The target was a DUF982 domain-containing protein from Hyphomicrobiales.

Target sequence: MQQQDRPEASQIVWLTPVDLHIEGQGHRILRGPCDALCYLVHEWSSIHGLYYERAKQSCIEALHHTRCAEEARRDVLSAVEHSADQTSH

Starting nanobody binder, numbered sequentially: QVQLVESGGGLVQAGGSLRLSCAASGSGFYFLSMGWYRQAPGKQRDFLAVITFAGSKRYADSVKGRFTISRDNAKNTAYLQMNSLKVEDTAVYYCAALSLERLDKLYWGQGTQVTVSS

Predicted complex (target, then binder):
């Protein structure tokens, strides 16, 4: 793994941060795919369904510059949305 | 191959403090985040704290105010300062890290035992 990729990966940001309101824990601000990936692998407590795996892969690809960062943002939002929908059933 | 090594565990009286360290073996690795978890006998592994490369920190509610995570990016080392320890903090403590080399899952340490006696 190249040392030079670290600064570029951490600099990838979304035009609009994702603001997650987690019951009992307040706001979680995700500023880009790096923040989102850290959230998904460390803090995600829901089941790992298809939408979760898609979001994770999209963030990974964005960090490798093989996917548009805004596309990863949409996939993260979709995973969060479907997690709430699955838990409401 | 990355290996994470926890140290600093042991036996401590309730109300006491311990500082855990997690060092990565191997050079040149970049960790986007490093975190601490614990697992008591018969329980699931619980998230405790995470720190990003940029220094952003998050804590589980159960340890907020008592535990402090920090990292030394030059040494690829994370620390967990544990104050005001309680008997219910008794567990095996694990370090985990997210590396650029493998973004799809965490590297895990082998764990260090923390035992808090009354």

Binding was never measured; all structures and outcomes were computed predictions.

The first design carried p.Phe53Pro in binder CDR2, where Phe53 had grazed target Arg6. Predicted affinity decreased sharply relative to the starting design, which remained the incumbent. No reliable pose emerged. With so little contact at stake, proline may have distorted the loop backbone.

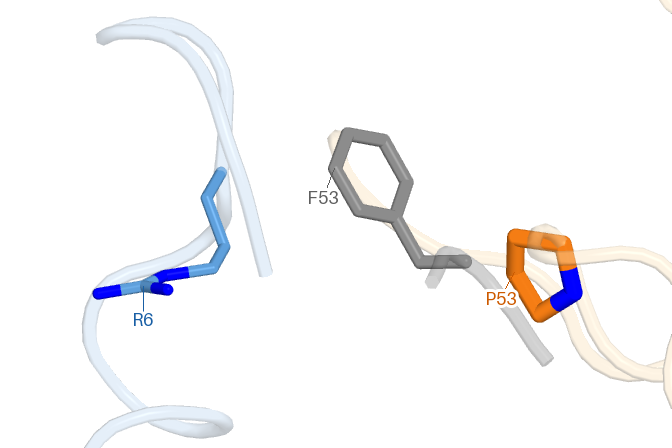
Binder change p.Phe53Pro beside target Arg6, with the old side chain gray, the new one orange and target residues blue. Dashes in these pictures mark polar contacts in a single prediction; only those that persist from model to model count as bonds in the text.

Design 2 introduced p.Tyr30Ile in CDR1, where Tyr30 had made no consistent target contact. The modelled complex was tighter than the incumbent's, and the change was kept. Ile30 packed against target Pro7, whose nonpolar ring probably suited a compact aliphatic neighbor.

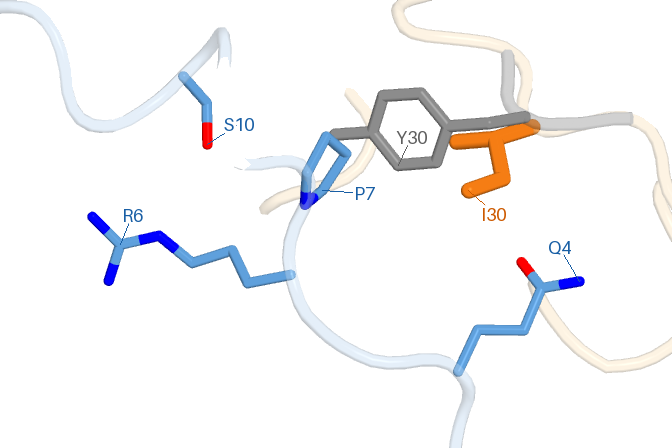
Binder change p.Tyr30Ile with target Gln4, Arg6, Pro7 and Ser10.

Design 3 combined p.Ile30Leu and p.Gly35Met in CDR1 with p.Leu98Ile and p.Leu106Tyr in CDR3. Ile30 had contacted target Pro7, Gly35 had brushed target His42, and the two leucines had covered target Leu37, Val41 and His42. The changes severely hurt predicted binding and were discarded. The binder could not be placed confidently, possibly because added bulk crowded target His42.

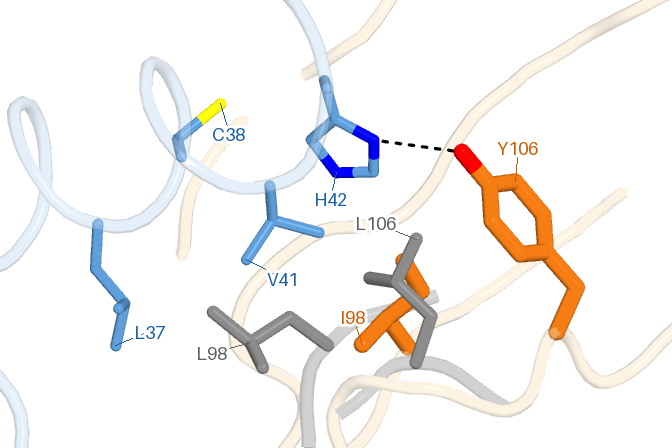
Binder changes p.Leu98Ile and p.Leu106Tyr with target Leu37, Cys38, Val41 and His42.

Design 4 carried p.Ser33Asp, p.Arg58Lys, p.Leu100Phe and p.Leu103Arg across the three CDRs. Ser33 had hydrogen-bonded to target His42, and Arg58 had formed a salt bridge with target Glu43. Leu100 had grazed target Ala9, while Leu103 had rested on target Leu37, Ile60, Leu63 and His64. Per the model, binding moved steeply downward, and the incumbent stood. No dependable pose resulted; placing charges at position 33 and against a largely hydrophobic patch was plausibly costly.

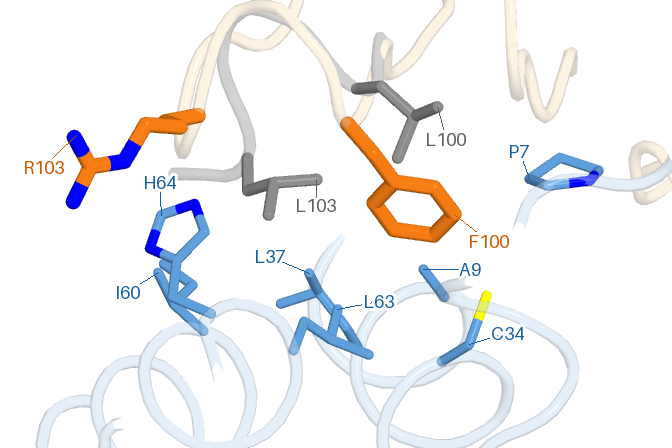
Binder changes p.Leu103Arg and p.Leu100Phe, laid onto the earlier pose, with target Ala9, Leu37, Ile60, Leu63 and His64.

Design 5 comprised p.Phe29Tyr, p.Leu32Tyr, p.Leu98Pro and p.Leu103Ile. In CDR1, Phe29 had lacked a stable contact and Leu32 had touched target Pro7 and Cys34; both CDR3 leucines had met the hydrophobic surface around target Leu37. The model indicated a greatly weakened interface, and the set was dropped. The pose was unresolved. Proline may have removed packing and strained CDR3, although its effect was not isolated.

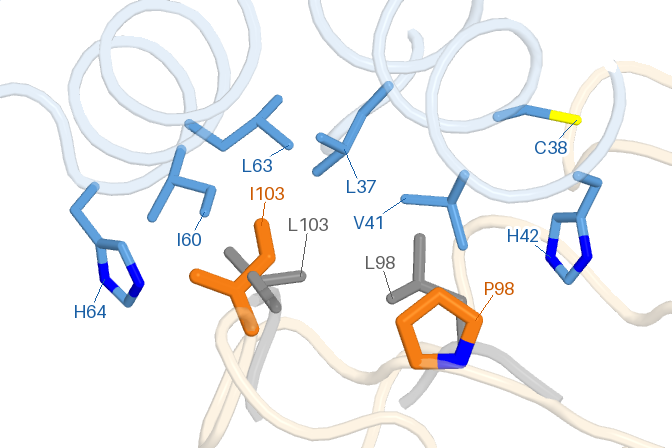
Binder changes p.Leu103Ile and p.Leu98Pro with target Leu37, Val41, Ile60 and Leu63.

Design 6 introduced p.Leu32Ala, p.Ser33Arg, p.Val50Leu and p.Leu98Gly. The original residues had lined the target's helical surface from Cys34 to Glu43, with CDR2 Val50 against target His42 and Glu43. The outcome was a large predicted loss of binding, leaving the incumbent in place. No convincing complex formed. Shortening two leucines probably sacrificed packing, while arginine may not have fitted the space serine had occupied.

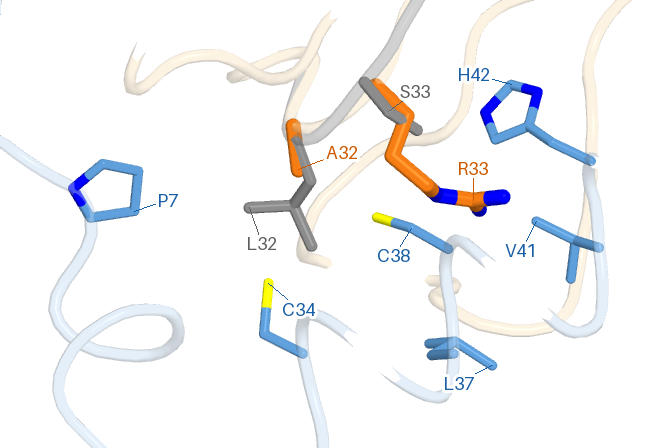
Binder changes p.Ser33Arg and p.Leu32Ala, laid onto the earlier pose, with target Pro7, Cys34, Cys38 and His42.

Design 7 carried p.Phe31Leu, p.Lys57Thr, p.Arg58Asn and p.Leu100Trp. Phe31 in CDR1 and Lys57 in CDR2 had no regular partners, and Leu100 had scarcely reached target Ala9. Arg58 had bonded with target Gln25 and Glu43 but lay near the likewise positive target Arg28. Predicted affinity increased, and all four changes were carried forward.

Trp100 packed against target Pro7, Ala9, Leu63 and His64, while Asn58 hydrogen-bonded to target Gln25 and Glu43. Leu31 and Thr57 stayed unengaged. Framework Phe47 and Asp61 gained contacts with target Gln25 and Gly24, respectively, and binder Phe53 lost packing against target Pro7. The broad indole surface and relief of charge repulsion could each have contributed.

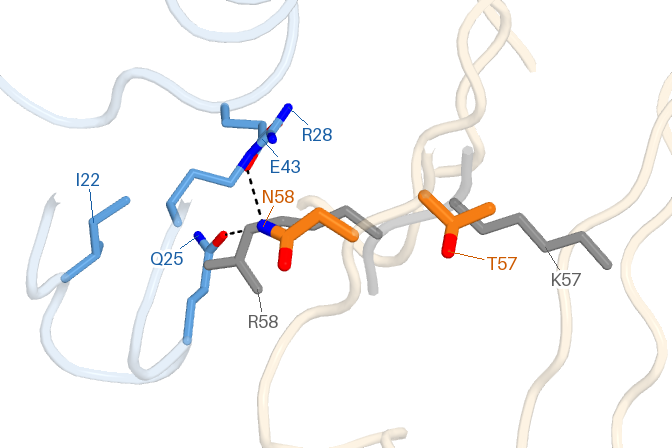
Binder changes p.Arg58Asn and p.Lys57Thr with target Ile22, Gln25, Arg28 and Glu43.

Design 8 combined p.Gly28Ile, p.Leu32Ile, p.Phe53Trp and p.Trp100Leu. Gly28 had no persistent contact, Leu32 and Phe53 had skimmed target Cys34 and Arg6, and Trp100 had spanned target Pro7, Ala9, Leu63 and His64. The predicted complex was much looser than the incumbent's, and the design was rejected. The binder adopted another pose, with Ile32 and Leu100 against target Gln57. Losing the indole may have mattered, though leucine had supported the original pose in earlier designs.

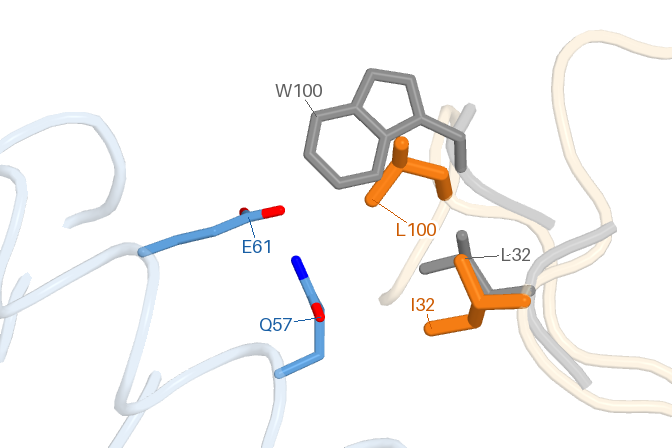
Binder changes p.Trp100Leu and p.Leu32Ile with target Gln57 and Glu61, the old binder laid onto the new pose.

Design 9 introduced p.Phe53Trp, p.Ala54Asp and p.Ser56Arg in CDR2 and p.Arg102Asp in CDR3. Phe53 and Ala54 had lightly touched target Arg6; the others had no lasting contacts. The changes helped predicted binding, and this design became the incumbent. Only Arg56 among the new residues engaged steadily, forming a salt bridge with target Asp35 despite nearby target Arg31. Binder Phe47 lost its contact with target Gln25. The new ion pair was a plausible explanation, but was not tested alone.

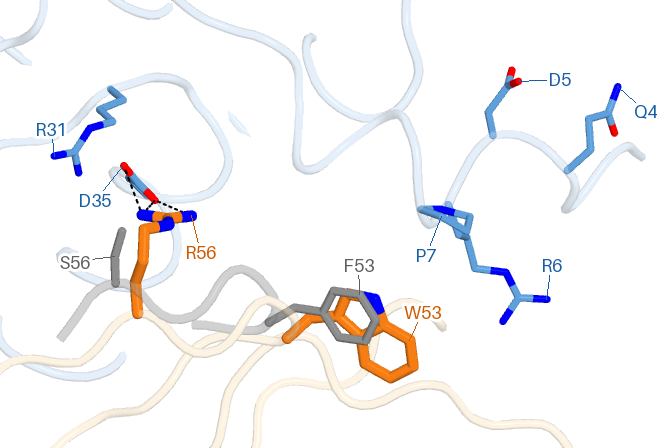
Binder changes p.Phe53Trp and p.Ser56Arg with target Arg6, Arg31 and Asp35.

Design 10 comprised p.Ile30Leu, p.Asn58Leu, p.Trp100Ile and p.Glu101Pro. Ile30 by then only brushed target Arg6, and Glu101 had no stable partner. Asn58 had hydrogen-bonded to target Glu43, and Trp100 had covered target Ala9, Leu63 and His64. Modelled binding fell far below that of the incumbent, which was retained. No trustworthy pose remained, perhaps because leucine could not replace the amide's hydrogen bond and isoleucine lacked the indole's reach.

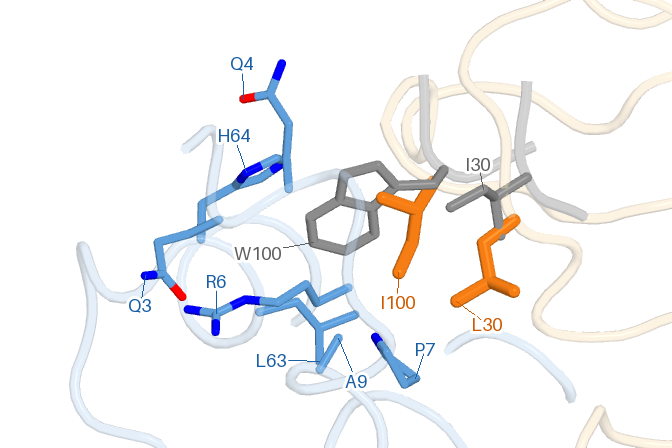
Binder changes p.Trp100Ile and p.Ile30Leu with target Arg6, Ala9, Leu63 and His64.

Design 11 carried p.Gly28Asp, at a CDR1 position without sustained target contact. The model indicated a weaker interface, so glycine stayed. Asp28 also found no partner, but contacts shifted elsewhere. Gains included binder Ile30 against target Gln3, while binder Phe47, Leu98 and Trp100 lost packing against target His42, Leu37 and His64, respectively. Local contacts did not explain the decline; altered loop flexibility might have.

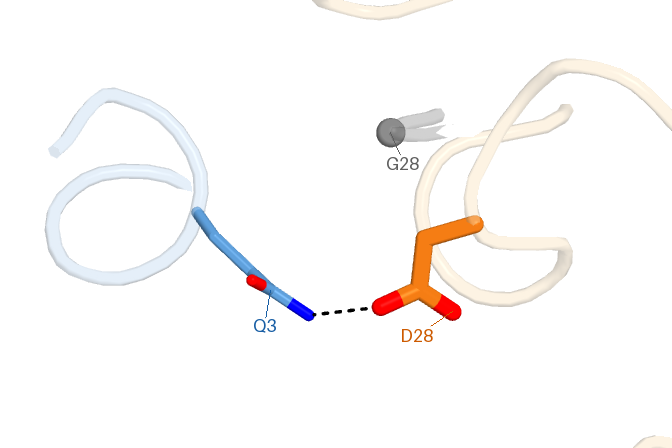
Binder change p.Gly28Asp with target Gln3, the old binder laid onto the new pose.

Design 12 combined p.Phe29Ser, p.Arg56Ser, p.Trp100Arg and p.Asp102Arg. Arg56 had paired with target Asp35 and Trp100 had lain on target Ala9, Leu63 and His64; the others had no regular contacts. The predicted outcome was a major loss of binding, and the incumbent held. In a different pose, Arg100 merely grazed target Glu61, and the other new residues were unengaged. Removing aromatic packing and the salt bridge together probably undermined the original site.

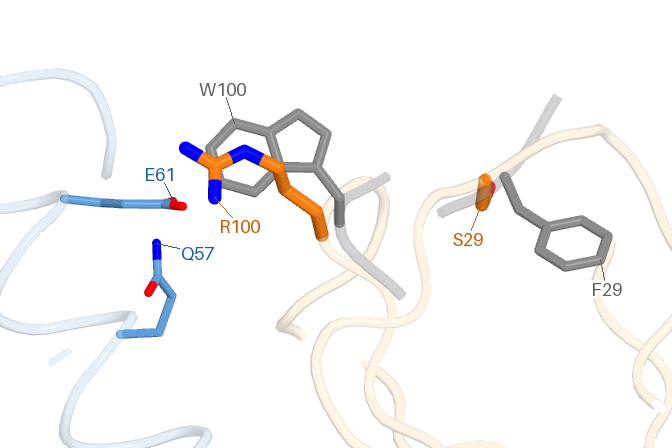
Binder changes p.Trp100Arg and p.Phe29Ser with target Gln57 and Glu61, the old binder laid onto the new pose.

Design 13 introduced p.Ser33Asn, p.Val50Leu, p.Tyr59Ala and p.Leu106Glu. Ser33, Val50 and Leu106 had all contacted target His42, while CDR2 Tyr59 had skimmed target Gln25. Computed affinity decreased greatly, and the changes were discarded. The binder's placement was uncertain. Larger residues may have crowded target His42, and glutamate probably suited target Val41 poorly.

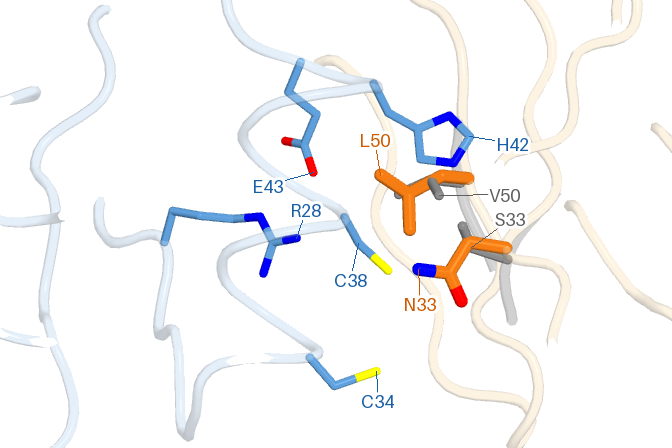
Binder changes p.Val50Leu and p.Ser33Asn, laid onto the earlier pose, with target Cys38, His42 and Glu43.

Design 14 carried p.Ile30Tyr, p.Gly35Tyr, p.Val50Trp and p.Thr52Met. Ile30 and Gly35 had brushed target Arg6 and His42, Val50 had packed against target His42 and Glu43, and CDR2 Thr52 had no consistent partner. The modelled complex was far looser, and the incumbent remained. Tyr35 contacted target His42 and hydrogen-bonded to target Glu43, while Tyr30, Trp50 and Met52 met target Arg6, Arg28 and Cys38, respectively. However, binder Ser33 and Phe47 lost their packing against target His42, suggesting that the bulky additions displaced a better fit.

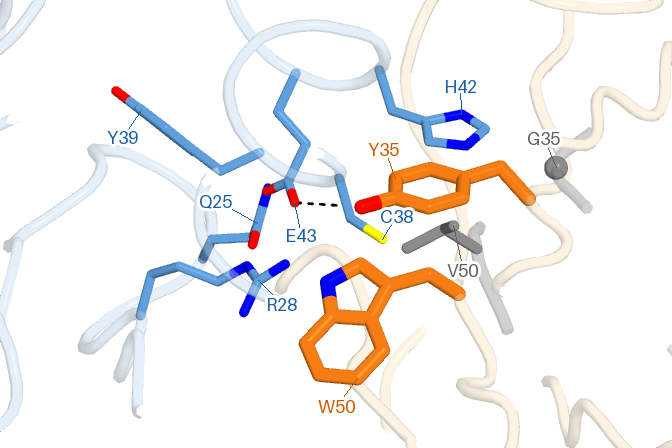
Binder changes p.Val50Trp and p.Gly35Tyr with target Arg28, Cys38, His42 and Glu43.

Design 15 comprised p.Ser33Ala, p.Glu101Leu, p.Leu103Pro and p.Leu106Met. Ser33 had hydrogen-bonded to target His42, Glu101 had been unengaged, and the leucines had covered target Leu37, Val41, His42, Ile60 and Leu63. The changes badly hurt predicted binding and were dropped. The binder relocated, placing Ala33 and Met106 against target Leu50 and Pro103 against target Arg74. Loss of the serine hydroxyl and leucine packing likely disfavored the original site.

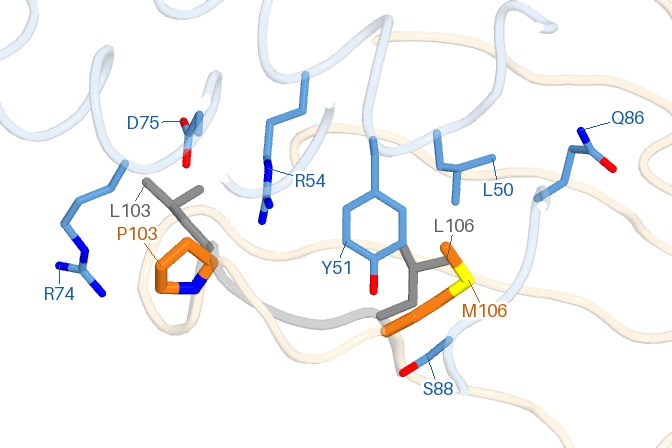
Binder changes p.Leu103Pro and p.Leu106Met with target Leu50, Tyr51, Arg54 and Arg74, the old binder laid onto the new pose.

Design 16 combined p.Asn58Ala, p.Leu98Arg, p.Glu101Ala and p.Leu103Thr. Asn58 had bonded to target Glu43, Glu101 had lacked a partner, and both leucines had packed around target Leu37. Per the model, binding dropped sharply, and the incumbent stood. In another pose, Arg98 hydrogen-bonded to the backbone of target Trp14 and Leu15, and Thr103 met target Gln11 and Val13. These more polar residues probably matched the original hydrophobic patch poorly.

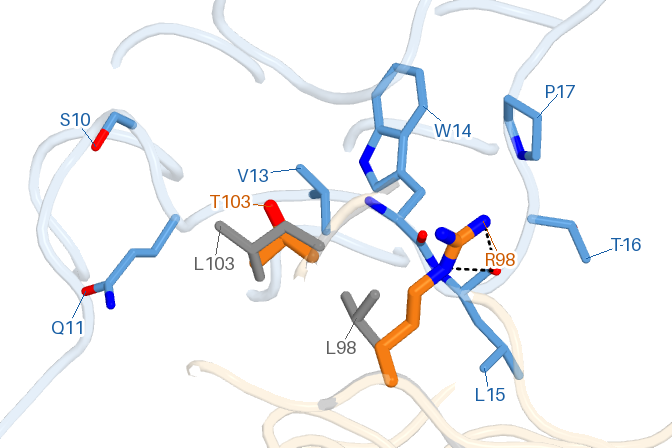
Binder changes p.Leu98Arg and p.Leu103Thr with target Gln11, Val13, Trp14 and Leu15, the old binder laid onto the new pose.

Design 17 carried p.Leu32Ile in CDR1, where Leu32 had only grazed target Cys34. The model left the interface about as strong as before, and the incumbent was retained. Ile32 lightly touched target Cys34 and Cys38, and binder Leu103 regained contact with target His64. This peripheral position apparently accepted either isomer.

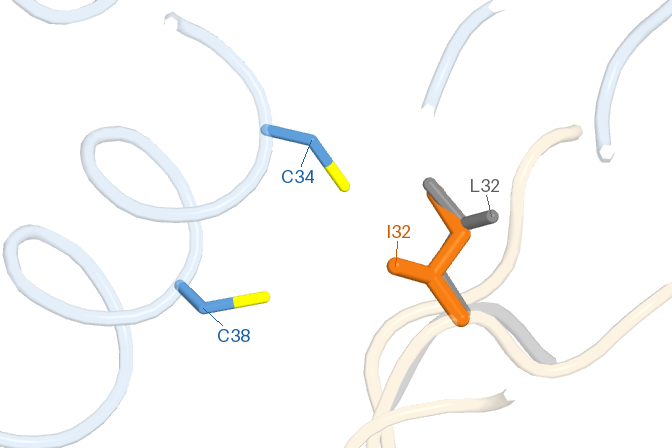
Binder change p.Leu32Ile with target Cys34 and Cys38.

Design 9 was the best overall and was predicted to bind far better than the start, in a confidently modelled pose. It carried p.Tyr30Ile, p.Phe31Leu, p.Phe53Trp, p.Ala54Asp, p.Ser56Arg, p.Lys57Thr, p.Arg58Asn, p.Leu100Trp and p.Arg102Asp.

Final sequence: QVQLVESGGGLVQAGGSLRLSCAASGSGFILLSMGWYRQAPGKQRDFLAVITWDGRTNYADSVKGRFTISRDNAKNTAYLQMNSLKVEDTAVYYCAALSWEDLDKLYWGQGTQVTVSS

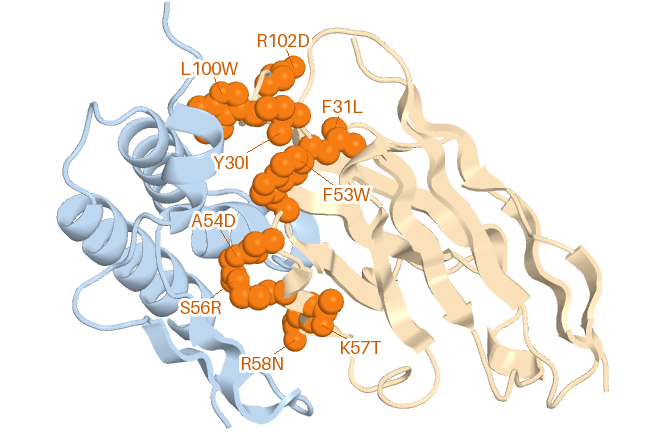
The final complex, with the target pale blue, the binder pale orange and side chains differing from the start as orange spheres.

The predictions favored a binder that enclosed target His42 with hydrogen bonds from Ser33 and framework Tyr37 and packing from Phe47, Val50 and Leu106. In CDR3, they favored leucines at 98 and 103 over the hydrophobic surface of target Leu37, Val41, Ile60 and Leu63, a large aromatic at 100 reaching target Ala9, Leu63 and His64, and a backbone hydrogen bond from Asp104 to target Lys56. In CDR2, the preferred combination placed a positive residue at 56 opposite target Asp35 and a neutral hydrogen-bond donor at 58 beside target Arg28 and Glu43. Isoleucine was preferred to tyrosine at binder position 30.

Proline at binder position 53 and aspartate at 28 were individually disfavored. The predictions also argued against added bulk around target His42 and against charged residues or proline replacing the hydrophobic CDR3 contacts, although that evidence came only from combined changes.